User: What chemical problem does this site on a bacterial general stress protein, with its FMN-binding split barrel domain, pose for a nanobody?

The target is: MPDPTTPEQHHVVDLMSKAKVAMLTTTTADGRIVSRPMALQETEFDGDLWFFTYETSAKARQISAHPEVNVAFTDATGHSWTSLVGRASLVHDRERAKSLWAKPLQAWFPDGPQTEGLVLLKVEADTAEYWDGPSSTIAYIAQAARAAVTRNPDHDPIRNRTVEL

The starting nanobody is: DVQLVESGGGSVQAGGSLRLSCAASGRTISDDFVAWFRQAPGKEREFVVAIPVAYSTISYADSVKGRFTISVDNAKDTVYLQMNSLKPEDTAVYYCAADPDDISMIPFLKYWGLGTQVTVSS

A model of the two together, with the target as the first chain:
Amino acid sequence: MPDPTTPEQHHVVDLMSKAKVAMLTTTTADGRIVSRPMALQETEFDGDLWFFTYETSAKARQISAHPEVNVAFTDATGHSWTSLVGRASLVHDRERAKSLWAKPLQAWFPDGPQTEGLVLLKVEADTAEYWDGPSSTIAYIAQAARAAVTRNPDHDPIRNRTVEL
Amino acid sequence: DVQLVESGGGSVQAGGSLRLSCAASGRTISDDFVAWFRQAPGKEREFVVAIPVAYSTISYADSVKGRFTISVDNAKDTVYLQMNSLKPEDTAVYYCAADPDDISMIPFLKYWGLGTQVTVSS
């Protein structure tokens, strides 16, 4: 979502810019739901999340078989929480890897963006639900949903899926 | 039950050598990201070397480059750290760590050994 158009989309952009670490949740080959921490990039959130990984990593294999994922994070104060639903894929894009590159990555990827086995993991966000007030709020991020939808509490489908926690 | 067990630590004179071993049990390490860290008393844990075992691409900390060599025996699920030309500043507890994920630069690998002491006297 290159230009956020709703207050909810603007707020998700802000929450993402303040987060440093997220939990990426994936599905294993035998159907188990698992998570691991991931460093968030310091680029402005535009509807896609980008991560560096090895193609043989557990997360890379899992998303290749089961691309539906969740990305969850909280701010440093612990006063907001966000749950993002999306689809993950592996992307071989050398120019993108160069543009996202940062020196601390050298410890994991010693040959820089050209490191053998390095791949980008992209998460295309669909929706994000966040809690930073008395109730949760949904941002619709996918291109067709983002362009066409205004928030309507009486017809909030993701709120129905999460309210019965 | 997954365990990493370090061995091979001890005391040596400056300029000497030691070979550390990290034996994994309860999992195969052939697709893991494996690393050595060290911690001297009163200091923060320090990165030493890492290898994504499938690719044999090795990243050494600048302080050990050219003196330390990591190697892997996949048949034994064992990682070795050959430490040559040891200096007093190499004195630390050395920890082996492994993770099936590379966790994108977060220094929280999933499996850790209990460490082995290396002491280098001048």

Advisor: The site mixes basic and acidic side chains, exposed backbone, and aromatic and aliphatic surfaces. A binder has to cover nonpolar groups while giving partners to any polar groups it takes out of water. All structures and effects here come from computation, not from experiment. Numbering is sequential along each chain rather than by an antibody scheme.

User: What does S104->P in the binder's CDR3 do?

Advisor: The modelled interaction gets stronger. Serine hydrogen-bonds to the backbone of target F52, whereas proline rests against target W108 and F109, and binder I103 gains a backbone hydrogen bond to that tryptophan. The ring probably suits this aromatic patch and may also stiffen the loop. This mutant becomes the template, the best design so far, on which changes are made.

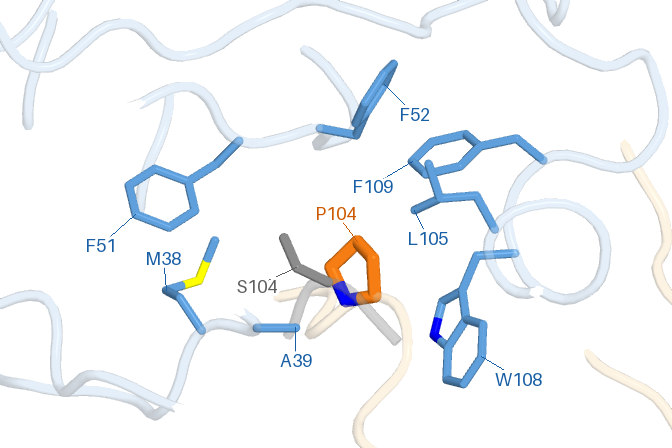
S104->P is shown near target F52, W108 and F109, with the old side chain gray, the new one orange and target residues blue. In every panel, a dashed line is a polar contact in that particular model; the discussion ignores those that don't recur across predictions.

User: What about T57->V with I103->D?

Advisor: The pair is predicted to destabilize the complex greatly. Binder residue 57 leaves target P110 and T115 for Y54, while residue 103 leaves target P37 and W108 to bond with T53, Y54 and K59. The nanobody shifts, and its D31 and F33 lose their hold on target R61, Y54 and W108. Those losses may outweigh the new bonds, and the template stays.

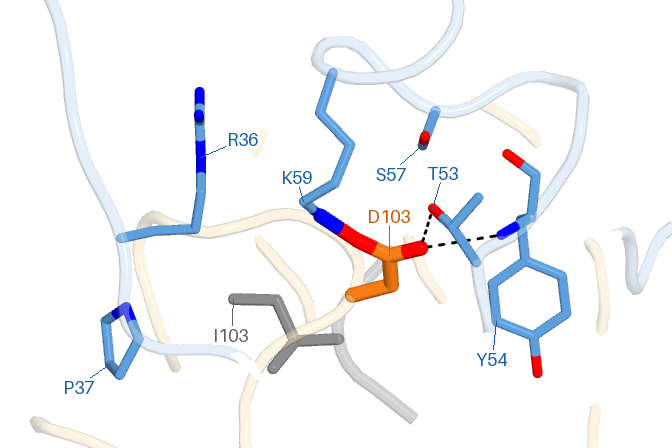
I103->D is shown with target P37, T53, Y54 and K59.

User: And I58->L with D101->Q?

Advisor: The modelled interaction gets far weaker, with no reliable placement of the nanobody. In the template, binder I58 only grazes target P110, but D101 forms salt bridges with target R36 and K59. Losing that charge is the likelier cause, although the two changes are not separated.

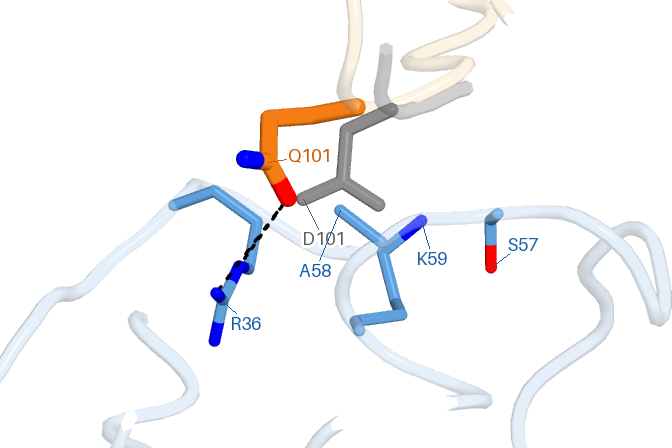
D101->Q is shown with target R36, A58 and K59.

User: How do D31->I and F33->W fare in CDR1?

Advisor: They are predicted to destabilize the complex severely, leaving its arrangement uncertain. Binder D31 pairs with target R61 in the template, and F33 lies against target Y54 and W108. Isoleucine cannot keep the salt bridge, and tryptophan may be too bulky for the space beside those rings.

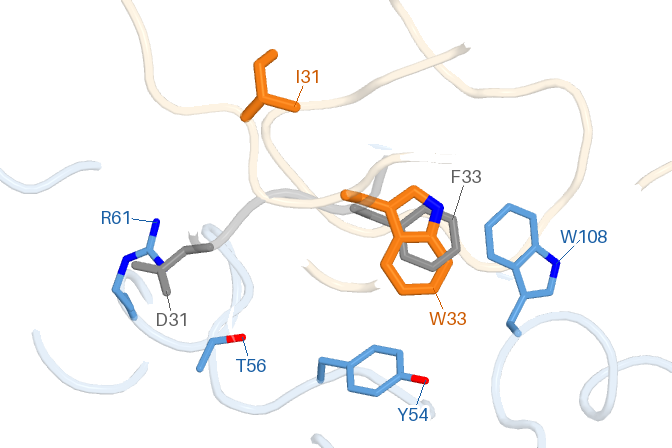
D31->I and F33->W are shown with target Y54, T56, R61 and W108.

User: What happens with P52->N in CDR2?

Advisor: The modelled interaction gets weaker. Asparagine touches target Y54 just as proline does, but binder A54 loses target T56, and binder D101 loses its hydrogen bond to the backbone of target A58. Other contacts form, so the cause is unclear; proline may help hold CDR2 in shape.

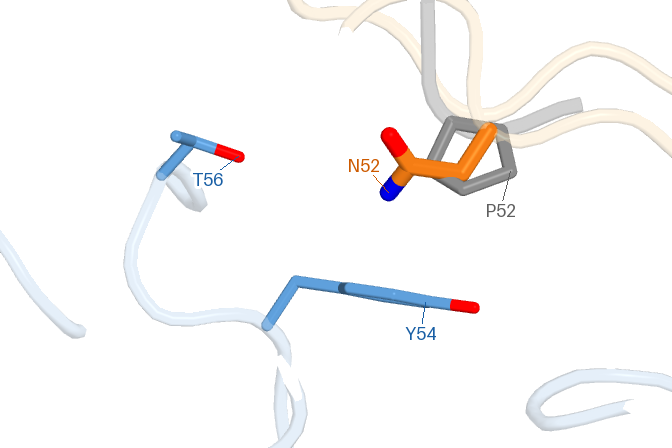
P52->N is shown beside target Y54 and T56.

User: And F33->W together with P52->R?

Advisor: This mutant has a much weaker modelled interaction and no dependable bound structure. Both original residues lie against target Y54, so larger replacements could crowd it. F33->W appears in both this mutant and the CDR1 pair, which makes it suspect without isolating its effect.

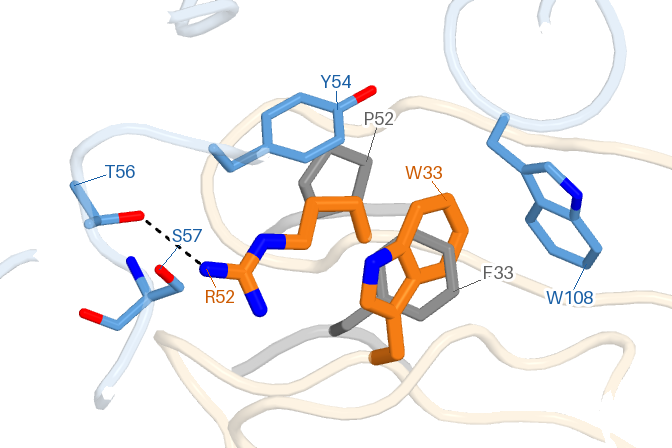
F33->W and P52->R are shown with target Y54, T56 and W108.

User: What do I103->L and P104->G do?

Advisor: Together they are predicted to destabilize the complex greatly, and the nanobody's position becomes uncertain. The template's I103 touches target P37, and its P104 meets target W108 and F109. Glycine removes that ring and frees the backbone, a plausible cost, though leucine's different branching may contribute.

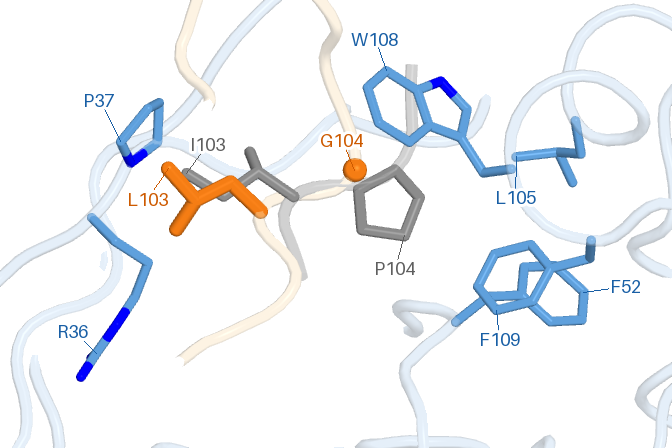
I103->L and P104->G are shown with target P37, W108 and F109.

User: How about I58->F?

Advisor: The modelled interaction weakens. Either side chain only brushes target P110, so the larger ring adds little there. Binder F47 and S59 gain contacts with target A107 and Q106, respectively, while binder A54 loses target T56. These small shifts do not clearly explain the result.

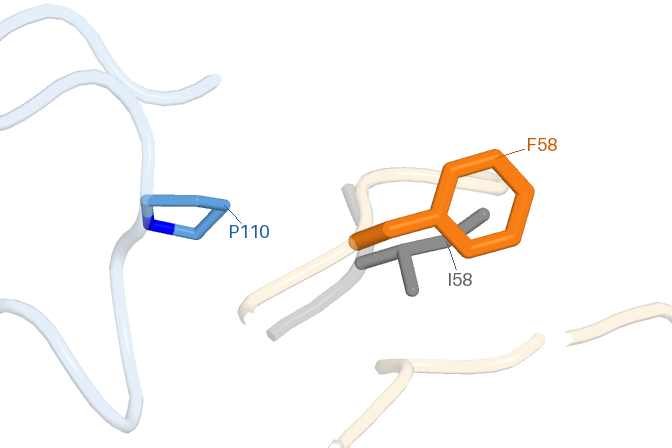
I58->F is shown beside target P110.

User: What follows from T57->D?

Advisor: It is predicted to destabilize the complex. Aspartate keeps threonine's contacts with target P110 and T115, but puts a negative charge close to target D111 and E116. Repulsion from this acidic loop is the likely cost.

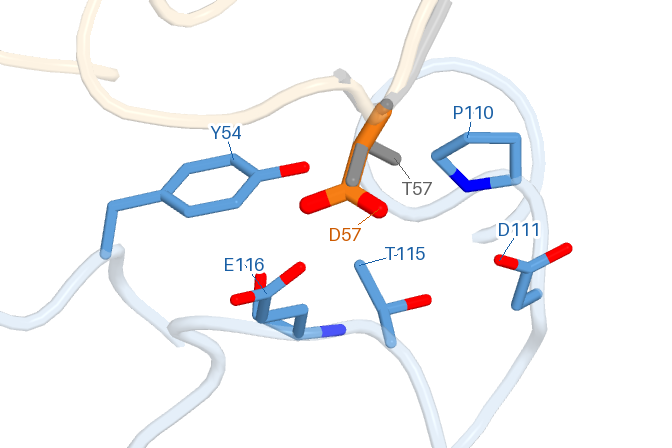
T57->D is shown with target P110, D111, T115 and E116.

User: What about D102->S, M105->K and I106->T?

Advisor: The modelled interaction becomes far weaker. Binder D102 hydrogen-bonds to target T53 and Y54 and pairs with K59, whereas serine hardly reaches the target. Binder M105 and I106 cover a nonpolar surface that includes target V21, A39 and L105, and their polar replacements make no lasting contact. The nanobody shifts, probably because several anchors go at once.

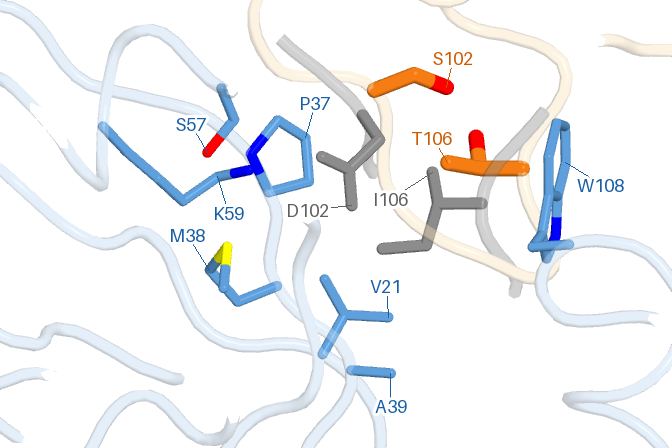
D102->S and I106->T are shown with target V21, A39, K59 and W108.

User: And F33->I, Y55->K and S59->H?

Advisor: These are predicted to destabilize the complex sharply, and no trustworthy arrangement emerges. In the template, binder F33 and Y55 both lie against target Y54, and binder S59 hydrogen-bonds to the backbone of target A107. Removing the rings or enlarging the serine could each be responsible. The template still carries only S104->P.

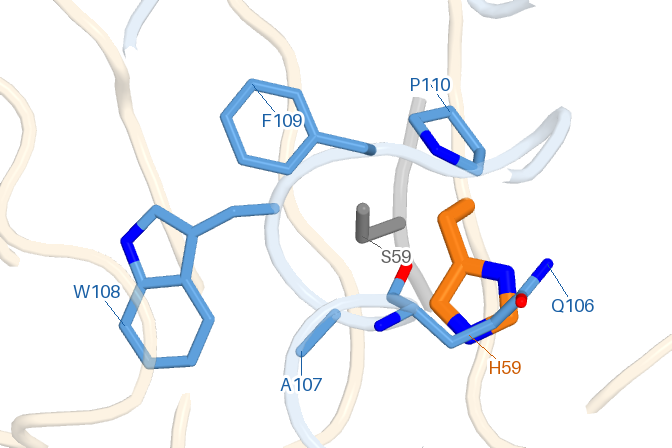
S59->H is shown with target Q106, A107, W108 and P110.

User: What do Y55->L, I103->D and L109->W do?

Advisor: The modelled interaction gets stronger. Leucine keeps tyrosine's contacts with target Y54 and T56, though not E116 and G117. Binder D103 now touches target M38 and hydrogen-bonds to the backbone of A39, unlike its earlier placement by target K59. Binder W109 reaches target W108, where L109 makes no steady contact, and binder A50 joins it. The gain comes despite losing the salt bridge from binder D31 to target R61. No single change can take the credit, and all three enter the template.

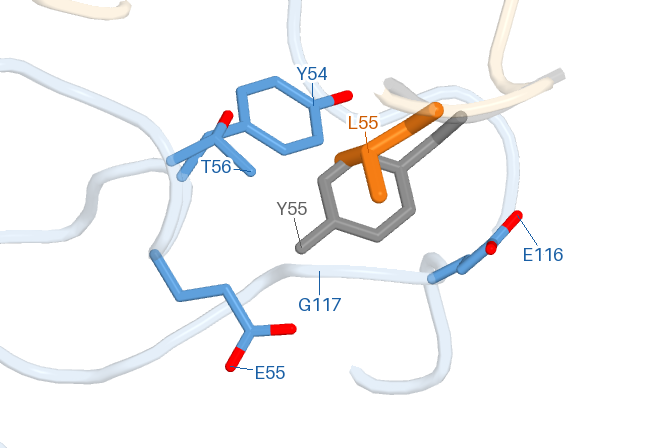
Y55->L is shown with target Y54, T56, E116 and G117.

User: How does T57->V with M105->F fare?

Advisor: The pair is predicted to stabilize the complex. Valine gives up threonine's hydrogen bond to the backbone of target E116, but fits against target Y54, P110, T115 and E116. Phenylalanine keeps methionine's contacts with target A39 and P104 and adds L105. Better nonpolar packing may explain the gain, and both changes join the template. T57->V also belongs to an earlier, much poorer mutant, so its companions seem to matter.

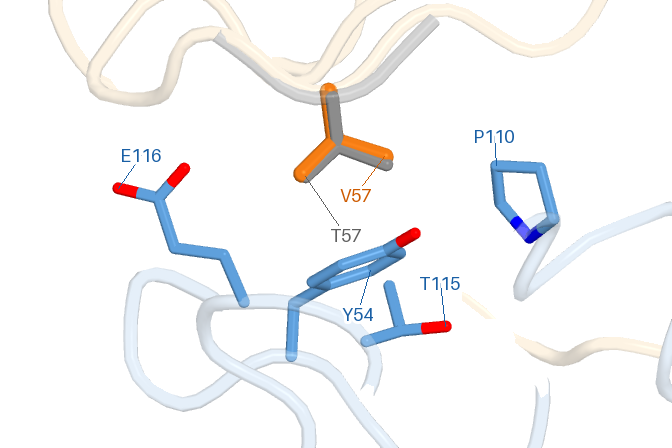
T57->V is shown with target Y54, P110, T115 and E116.

User: What about F33->M, D102->W and F105->S?

Advisor: The modelled interaction gets much weaker. Methionine keeps target Y54 but loses S57 and W108. Tryptophan forfeits aspartate's salt bridge to target K59 and its hydrogen bonds to T53, Y54 and W108. Serine retains only target A39. Polar and nonpolar losses probably add up.

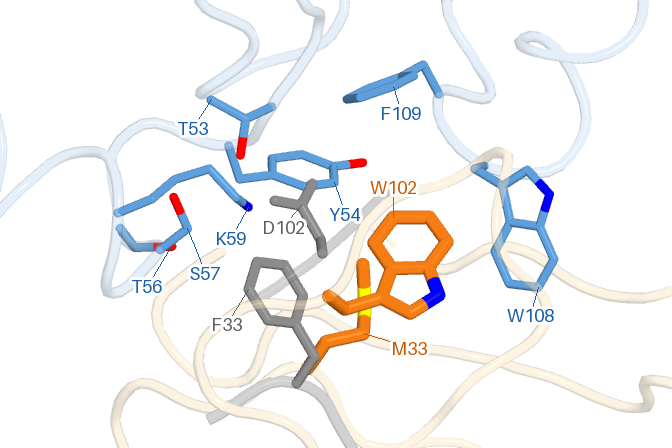
D102->W and F33->M are shown with target T53, Y54, K59 and W108.

User: And F105->D alone?

Advisor: That change is predicted to destabilize the complex. Aspartate still touches target A39, but no longer reaches target P104 and L105. A short, charged side chain appears poorly suited to this nonpolar patch.

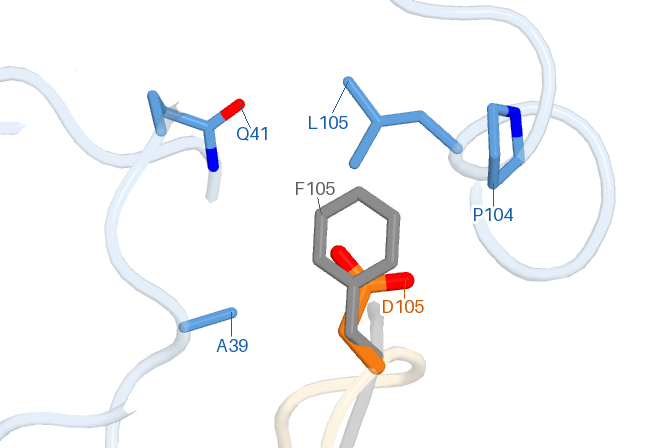
F105->D is shown with target A39, Q41, P104 and L105.

User: What does I106->L do?

Advisor: The modelled interaction is essentially unchanged. Both isomers cover target V21, P37, M38 and A39, suggesting that this surface tolerates either branching pattern. Binder F105 and F108 pick up target Q41 and P37, respectively, without clear benefit, so the template keeps I106.

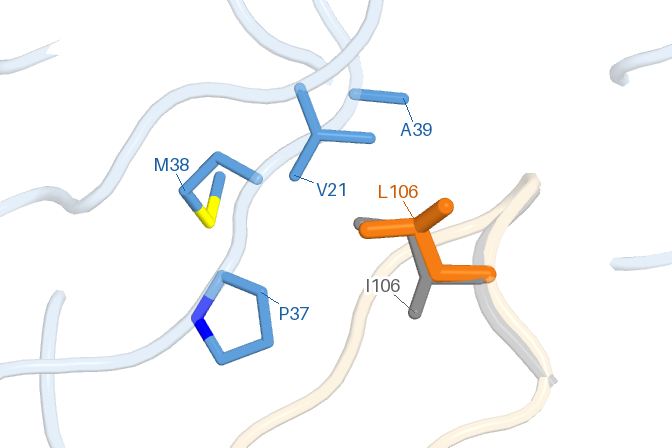
I106->L is shown with target V21, P37, M38 and A39.

User: Which design is best overall?

Advisor: It carries Y55->L, T57->V, I103->D, S104->P, M105->F and L109->W, and its modelled interaction is far stronger than that of the starting nanobody.

Its sequence is: DVQLVESGGGSVQAGGSLRLSCAASGRTISDDFVAWFRQAPGKEREFVVAIPVALSVISYADSVKGRFTISVDNAKDTVYLQMNSLKPEDTAVYYCAADPDDDPFIPFWKYWGLGTQVTVSS

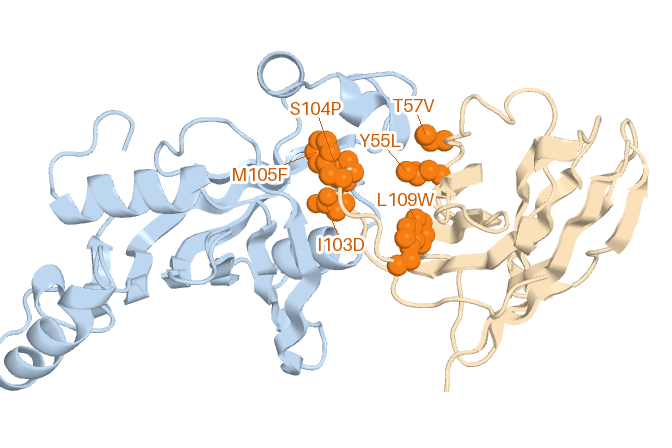
The whole final complex is shown with the target pale blue, the binder pale orange and side chains that differ from the start as orange spheres.

User: What does this target want from a binder?

Advisor: The predictions favor a CDR3 with an acidic stretch followed by a nonpolar one. Binder D101 and D102 meet the basic patch of target R36 and K59 and hydrogen-bond to nearby backbone. Proline at binder position 104, the only gain isolated by a single change, fits target W108 and F109. A large hydrophobic residue suits binder position 105, and isoleucine or leucine suits 106. Around this core, binder F33, P52, L55 and V57 surround target Y54, while binder F33 and W109 meet target W108.

The predictions argue against negative charge at binder position 57 or 105, asparagine at 52 and phenylalanine at 58. They also disfavor replacing binder F33, D101 or D102, though that evidence comes only from combined changes. Binder V57 and D103 appear in both stronger and weaker modelled complexes, so they are best judged together with their neighbors.